# Fitting a minibinder to a Solanum retrotransposon gag protein

The binder covers a mostly helical surface of a retrotransposon gag domain-containing protein from Solanum. Methionine, phenylalanine and isoleucine form a hydrophobic patch near the end of the target chain, beside a stretch rich in lysine, arginine and glutamate.

Target sequence: MNTNVNSRASRLRDFTRMNPPVFLGSKVGEDPQEFVEEVYKIVDAMGVTSVEKAELAAYQLKGVAQAWYTQWKRNRPVEAGPINWEVFKKAFLDRFFPREKREAKMKEFINP

Starting binder, 78 residues: SDDYDFENMSEEEAMAYYRSMSLEELLQFFAEMDALMFGGSPEKYSYLTKEDAEHRMDFFEKNPDVGLQFLKKVMAAR

The predicted pose of the binder on its target:
């Protein structure tokens, strides 16, 4: 039995037991910011590495979000570094809460 | 050495204030701004990059009324 396989399975089991949120990317009322925050609370409590945090979060992407992640990961430049938490968070929020949506919210916030 | 009067600041003065900030200052300021809008602490928004700051500056240049109002809100919250 491979020690890395056992460690990965153990971390995934522990993560799953904490009932992390799922993100579909197509469901009405999904909040991408809330997804990131709730996943981070769990993975931060687990004390795993930054790369492991990103891997666990990506595991919770389903449907459209999973398809996006697969395509985004494949299209990364060869010299791109590992996908750590900050890289994942940035890419995810750029896709599901882009600058244009944030700007629209800023106008709405000022002009209710 | 007078302090800025943010309550009476014009749109042109607000944009000058933003333009005077370093990248580090802008990133911190915009993190505080996002915390006011979306909740949490500014640390949640530390993922913003130089490119994000440049995009927001362009947005405020095109919408200086919005830029002014958020400058006031961030400064009032400090």

None of these binders has been made or assayed; structures and outcomes alike are computed. Each candidate is built from, and compared with, the best design so far, called the baseline. All mutations are in the binder.

## Phe60Trp

Phe60, in binder helix 3, rests against target Met106. How does tryptophan here change affinity for the target?

Prediction: Probably lowers it, so the baseline stands. Trp60 still meets Met106, but other contacts disappear, including binder His55's hydrogen bond to target Glu103. The larger ring may nudge its neighbours out of place.

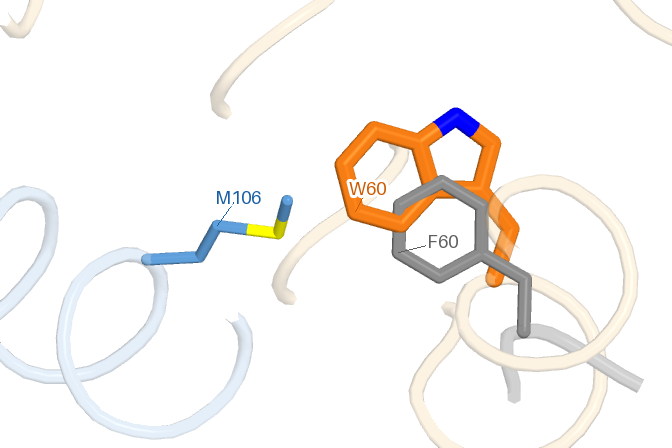
Phe60Trp beside target Met106, with the old side chain gray, the new one orange and the target blue. Each close-up shows one of several predicted models, with close polar atoms joined by dashes; the text goes by what most predictions agree on, which may be fewer bonds.

## Glu51Tyr and Phe70Leu

Glu51 in helix 3 grazes target Arg99, while Phe70 in helix 4 covers target Met106, Phe109 and Ile110. Would this pair of mutations hurt the binder's grip?

Prediction: Yes, it would likely weaken binding, and neither is kept. Leu70 retains those partners and Tyr51 brushes target Glu86, but binder Met33 loses Met106. Either mutation could be responsible.

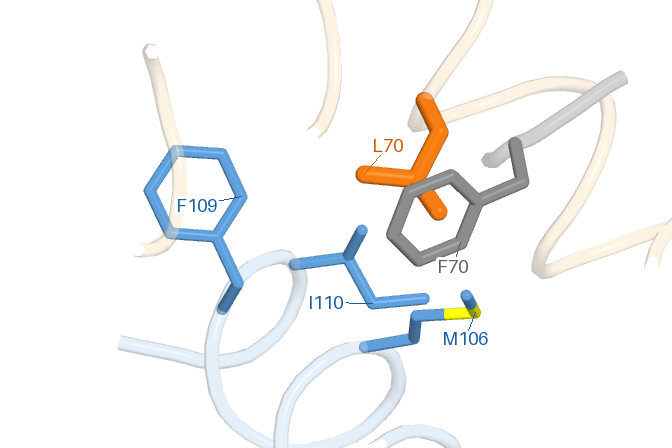
Phe70Leu with target Met106, Phe109 and Ile110.

## Gln69Tyr

Gln69 in helix 4 lies against target Ile110. Is tyrosine expected to increase affinity?

Prediction: No; a large decrease is expected, and Gln69 stays. The candidate cannot be placed reliably on the target, so no contacts explain the drop.

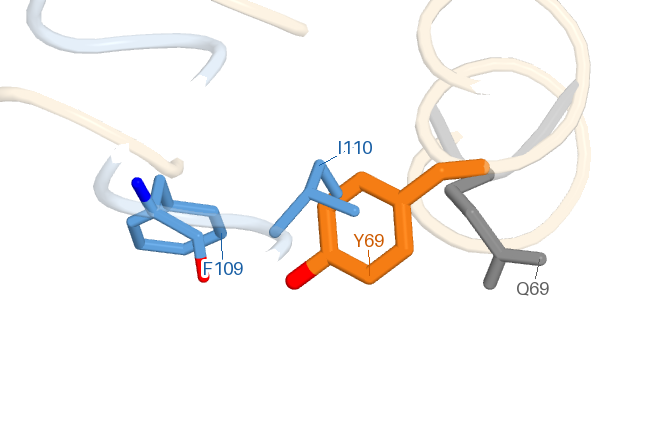
Gln69Tyr laid onto the baseline pose, near target Phe109 and Ile110.

## Tyr47Gln

Tyr47, in a binder loop, leans on target Lys89, Lys90 and Leu93. How does glutamine change affinity?

Prediction: Probably leaves it about unchanged, and the baseline keeps tyrosine. Gln47 only skims target Glu86 and Lys89, while binder Phe38 gains target Gln33. The ring's packing seems dispensable in this setting.

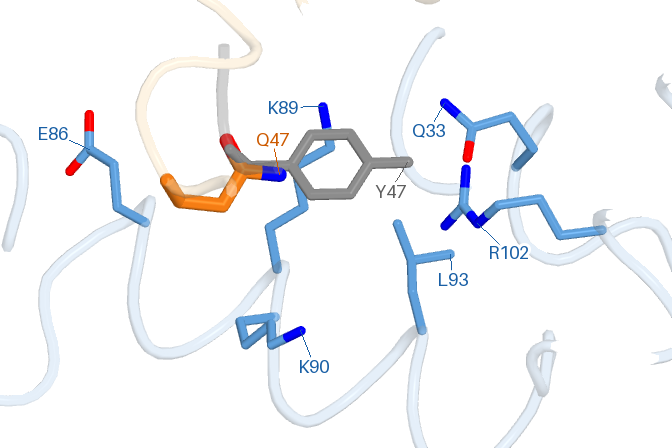
Tyr47Gln with target residues including Glu86, Lys89, Lys90 and Leu93.

## Asp52Gln

Asp52 in helix 3 forms salt bridges with target Lys90 and Arg99, but also sits near the target's negative Asp94. Would a neutral glutamine hurt binding?

Prediction: Yes, modelled binding weakens greatly, so Asp52 remains. No dependable pose emerges. The salt bridges plausibly matter more than any repulsion from Asp94.

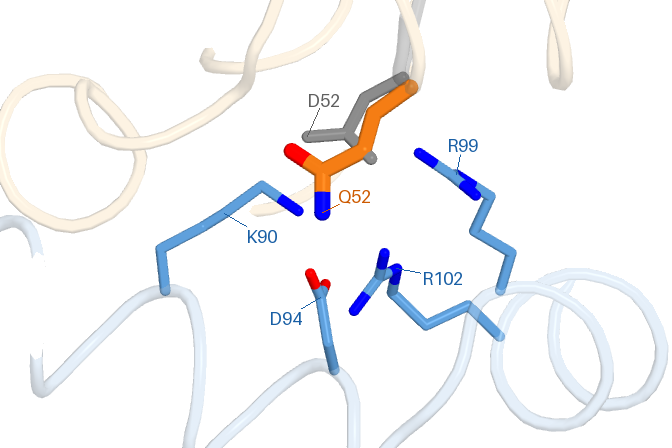
Asp52Gln laid onto the baseline pose, with target Lys90, Asp94, Arg99 and Arg102.

## Met37Val and Ser46Thr

Met37 in helix 2 contacts target Met106 and Phe109; loop residue Ser46 has no lasting target partner. Are these mutations expected to increase affinity?

Prediction: Yes, an increase is expected, and both enter the baseline. Val37 keeps both partners, and Thr46 makes no steady contact. Compact valine may cover the patch with less flexibility to lose on binding, but the two effects cannot be separated.

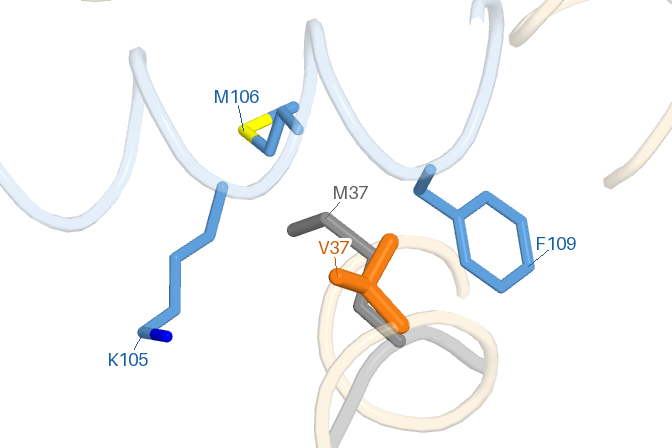
Met37Val with target Lys105, Met106 and Phe109.

## Tyr47Gln and Phe59Glu

Tyr47 now hydrogen-bonds to target Arg102 as well as touching Lys89, Lys90 and Leu93. Phe59 in helix 3 lies along target Glu103 and Lys107. How does replacing both change affinity?

Prediction: Probably lowers it sharply, and the pair is dropped. The binder finds no reliable placement. Losing the Phe59 ring and putting an acid beside Glu103 is the likelier cause, although Tyr47Gln's neutral result comes from a different baseline.

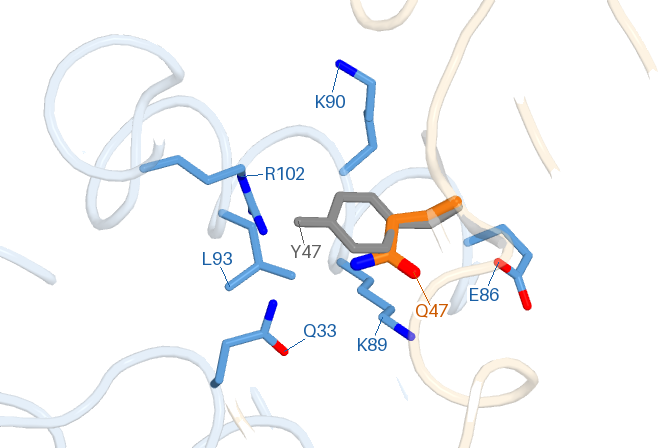
Tyr47Gln laid onto the baseline pose, near target Lys89, Lys90, Leu93 and Arg102.

## Arg56Asn

Arg56 in helix 3 presses on target Met106, close to the like charge of target Arg102. Would asparagine loosen the binder's grip?

Prediction: Yes, weaker binding is expected, so Arg56 stays. Asn56 hardly reaches Met106, and binder Val37 loses it too. Arginine's long chain may provide packing that outweighs the repulsion.

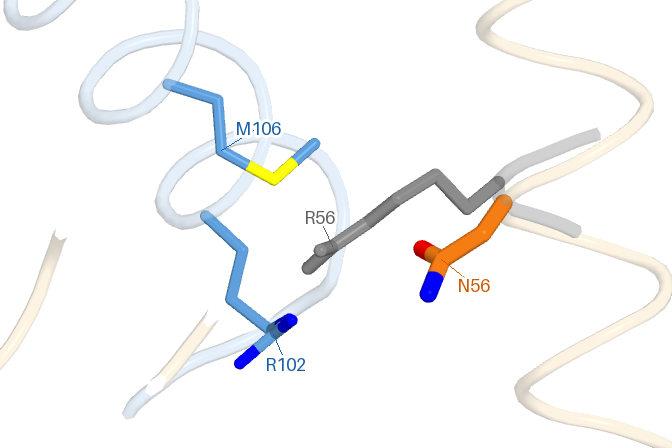
Arg56Asn with target Arg102 and Met106.

## Tyr45Arg

Loop residue Tyr45 lightly touches target Gln33 and Arg102. Is arginine expected to raise affinity?

Prediction: No; a decrease is expected, and the baseline holds. Arg45 forms a salt bridge with target Asp31 and meets Gln33, but binder Lys44 and Tyr47 lose hydrogen bonds to target Lys89 and Arg102, respectively. The new bridge may pull the loop away from better contacts.

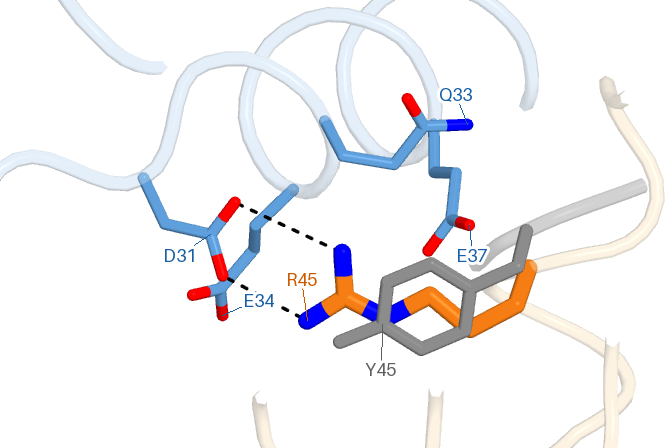
Tyr45Arg with target Asp31, Gln33, Glu34 and Glu37, the old binder laid onto the new pose.

## Tyr45Leu and Arg56Ser

Tyr45 skims target Gln33 and Arg102, and Arg56 rests on target Met106. How do these two smaller side chains change affinity?

Prediction: They probably lower it greatly, and neither is kept. Neither holds a target contact, the binder shifts, and its Val37 loses Met106. This fits a need for reach at position 56, though Leu45 may share the blame.

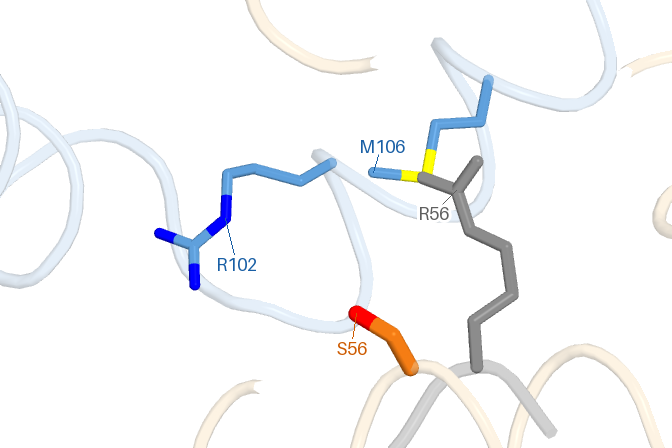
Arg56Ser with target Arg102 and Met106.

## Leu36Phe

Leu36 in helix 2 just reaches target Phe109. Would phenylalanine hurt the binder's hold?

Prediction: No, modelled binding holds about steady, and Leu36 remains. Phe36 touches Phe109 only faintly too, so the added ring apparently finds nothing useful to stack against.

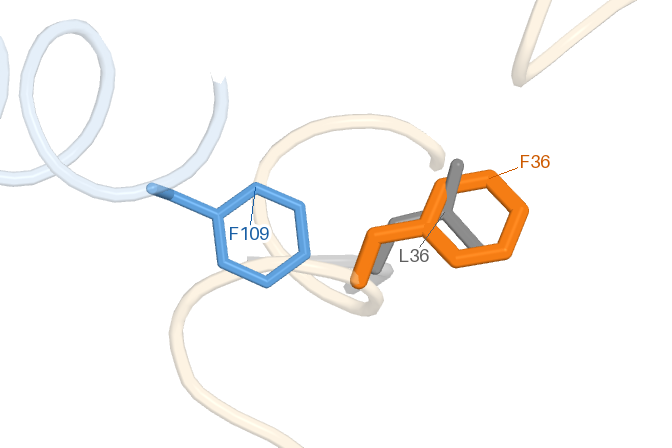
Leu36Phe beside target Phe109.

## Phe38Tyr and Phe70Met

Phe38 in helix 2 sits among target Phe97, Arg102 and Lys105; Phe70 covers target Met106, Phe109 and Ile110. Is this pair of mutations expected to increase affinity?

Prediction: Yes, an increase is expected, and both join the baseline. Each keeps its partners, and Tyr38 adds a hydrogen bond to the backbone of Arg102. That bond may anchor the ring, and flexible methionine may mould to the patch, but neither effect is isolated.

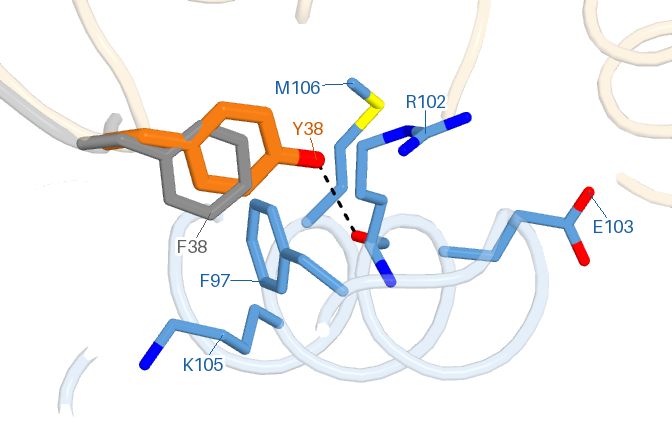
Phe38Tyr with target residues including Phe97, Arg102 and Lys105.

## Val37Phe and His55Glu

Val37 meets target Met106 and Phe109. His55 in helix 3 rests on target Arg99 and hydrogen-bonds to Glu103. How does mutating both change affinity?

Prediction: Probably lowers it sharply, so the baseline is unchanged. Phe37 adds target Lys105 and Glu55 pairs with target Arg102, but the pose shifts, and binder Tyr38 loses its hydrogen bond and its packing against Arg102 and Lys105. The bulky Phe37 may crowd out its neighbour.

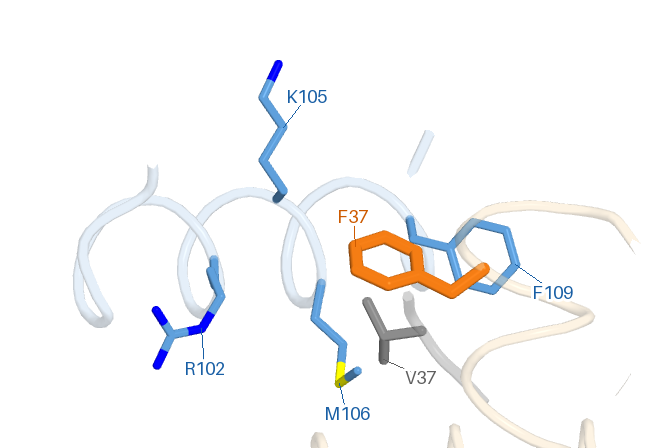
Val37Phe with target Arg102, Lys105, Met106 and Phe109.

## Val37Ile and Gln69Glu

Val37 touches target Met106 and Phe109, and Gln69 touches target Ile110. Would these conservative mutations hurt binding?

Prediction: Yes, they would probably weaken it, and both are discarded. Both positions keep their partners, so the contacts leave the loss unexplained. Extra bulk at 37 or a charge beside hydrophobic Ile110 could contribute.

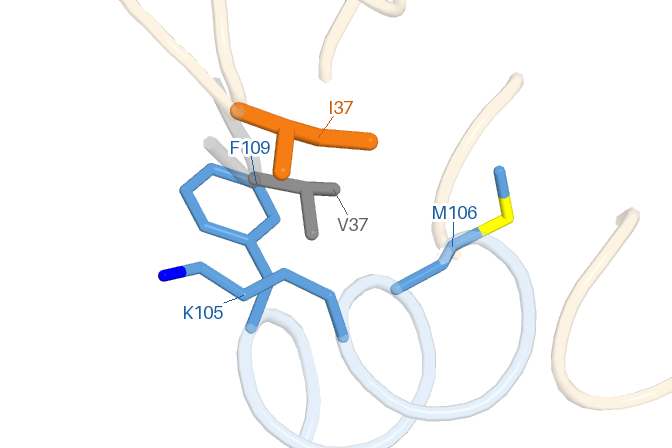
Val37Ile with target Lys105, Met106 and Phe109.

## Phe59Ala and Phe60Leu

Phe59 lies along target Glu103 and Lys107, and Phe60 against target Met106. Is shrinking both expected to increase affinity?

Prediction: No; a large decrease is expected, and both rings stay. No trustworthy pose results. Removing adjacent aromatics probably strips helix 3 of packing surface and may also unsettle the binder's fold.

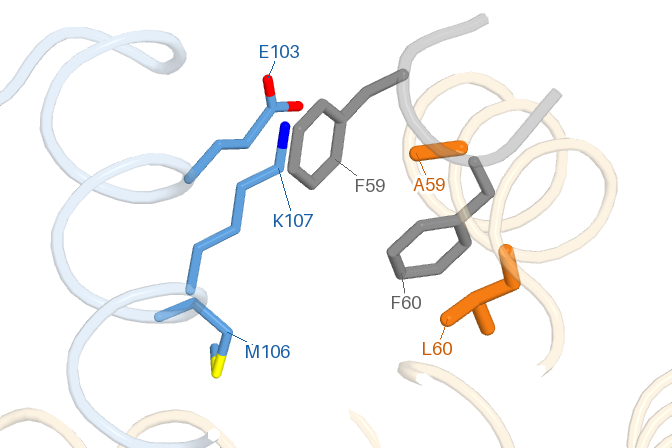
Phe59Ala and Phe60Leu with target Glu103, Met106 and Lys107.

## His55Glu

His55 contacts target Arg99 and hydrogen-bonds to target Glu103. How does glutamate alone change affinity?

Prediction: Probably raises it, and Glu55 enters the baseline. It stays against Arg99 and forms salt bridges with target Lys90 and Arg102, suggesting that an acid suits this basic stretch. The pose shifts, and binder Lys44 gives up target Glu37 and Lys89. Since the same baseline fares far worse when Val37Phe accompanies this mutation, that loss points to Phe37.

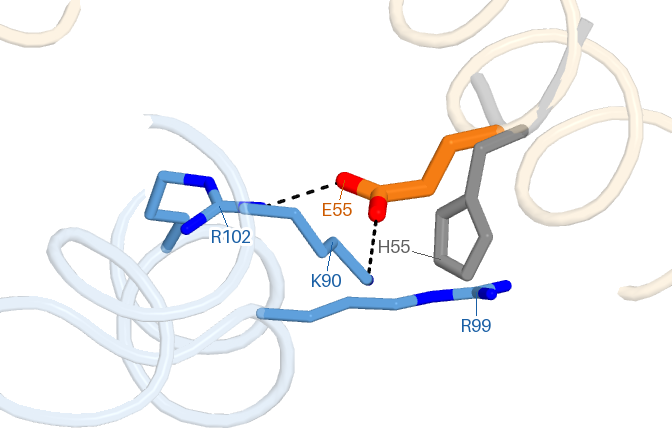
His55Glu with target Lys90, Arg99 and Arg102, the old binder laid onto the new pose.

## Ala31Lys

Ala31 in helix 2 makes no lasting target contact. Would lysine hurt the binder's grip?

Prediction: No, it is expected to improve it, and Lys31 is kept. It has no steady partner either, although binder Tyr45 and Thr46 now meet target Gln33 and Glu37, respectively. The effect seems indirect, and the contacts do not reveal how it arises.

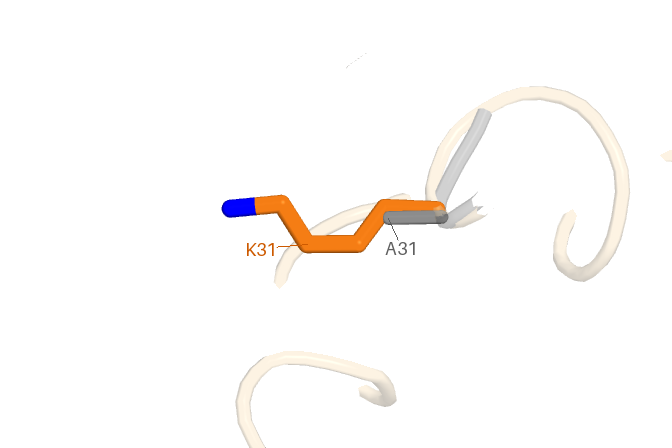
Ala31Lys, with no target residue close enough to draw.

## Tyr38Ala and Lys73Gln

Tyr38 touches target Gln33, Phe97, Arg102 and Lys105 and hydrogen-bonds to the Arg102 backbone. Lys73 in helix 4 leans on target Phe109. Are these mutations expected to increase affinity?

Prediction: No; a large decrease is expected, and neither is adopted. Gln73 keeps Phe109, but Ala38 merely grazes Lys105, and the binder's loop contacts rearrange. Losing the tyrosine is the likelier cause, though it is not isolated.

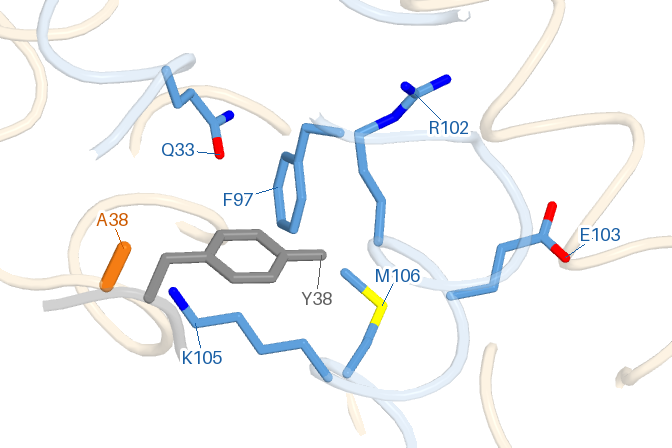
Tyr38Ala with target residues including Gln33, Phe97, Arg102 and Lys105.

## Ala31Lys, Met37Val, Phe38Tyr, Ser46Thr, His55Glu and Phe70Met together

The best design carries these six mutations. It is predicted to bind far better than the starting binder, with a confidently modelled interface.

Final sequence: SDDYDFENMSEEEAMAYYRSMSLEELLQFFKEMDALVYGGSPEKYTYLTKEDAEERMDFFEKNPDVGLQMLKKVMAAR

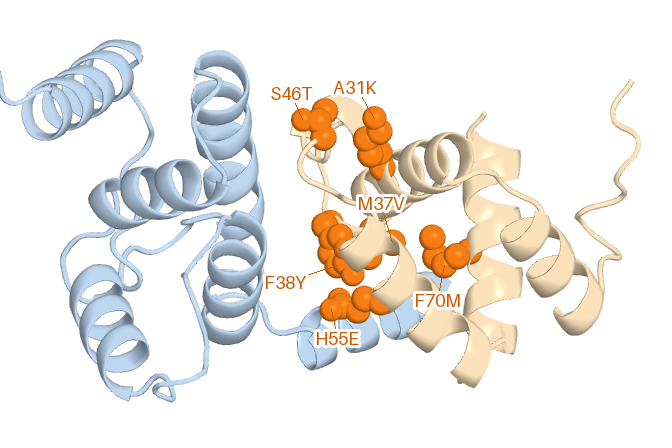
The final complex, with the target pale blue, the binder pale orange and the mutated side chains as orange spheres.

The predictions favor close hydrophobic cover over target Met106, Phe109 and Ile110. Binder Val37, Phe60 and Met70 supply it, with help from Met33, Val66, Gln69 and the long chain of Arg56. Position 37 does best with a compact side chain. Next to it, the predictions favor a tyrosine at 38 that lies among target Phe97, Arg102 and Lys105 and bonds to the backbone, while the ring of binder Phe59 covers target Glu103 and Lys107.

Opposite the basic stretch, they favor acids on helix 3: in the final model, binder Asp52, Glu55 and Asp58 pair with target Lys89, Arg102 and Arg99, respectively. The binder loop from Lys44 to Tyr47 extends the interface toward target Gln33 and Glu37.

They argue against added bulk at binder positions 37, 60 and 69, neutralizing Asp52, shortening Arg56 and placing arginine at 45. Paired mutations also warn against removing the rings at 38 and 59. A new salt bridge appears worthwhile only when it outweighs the contacts it displaces.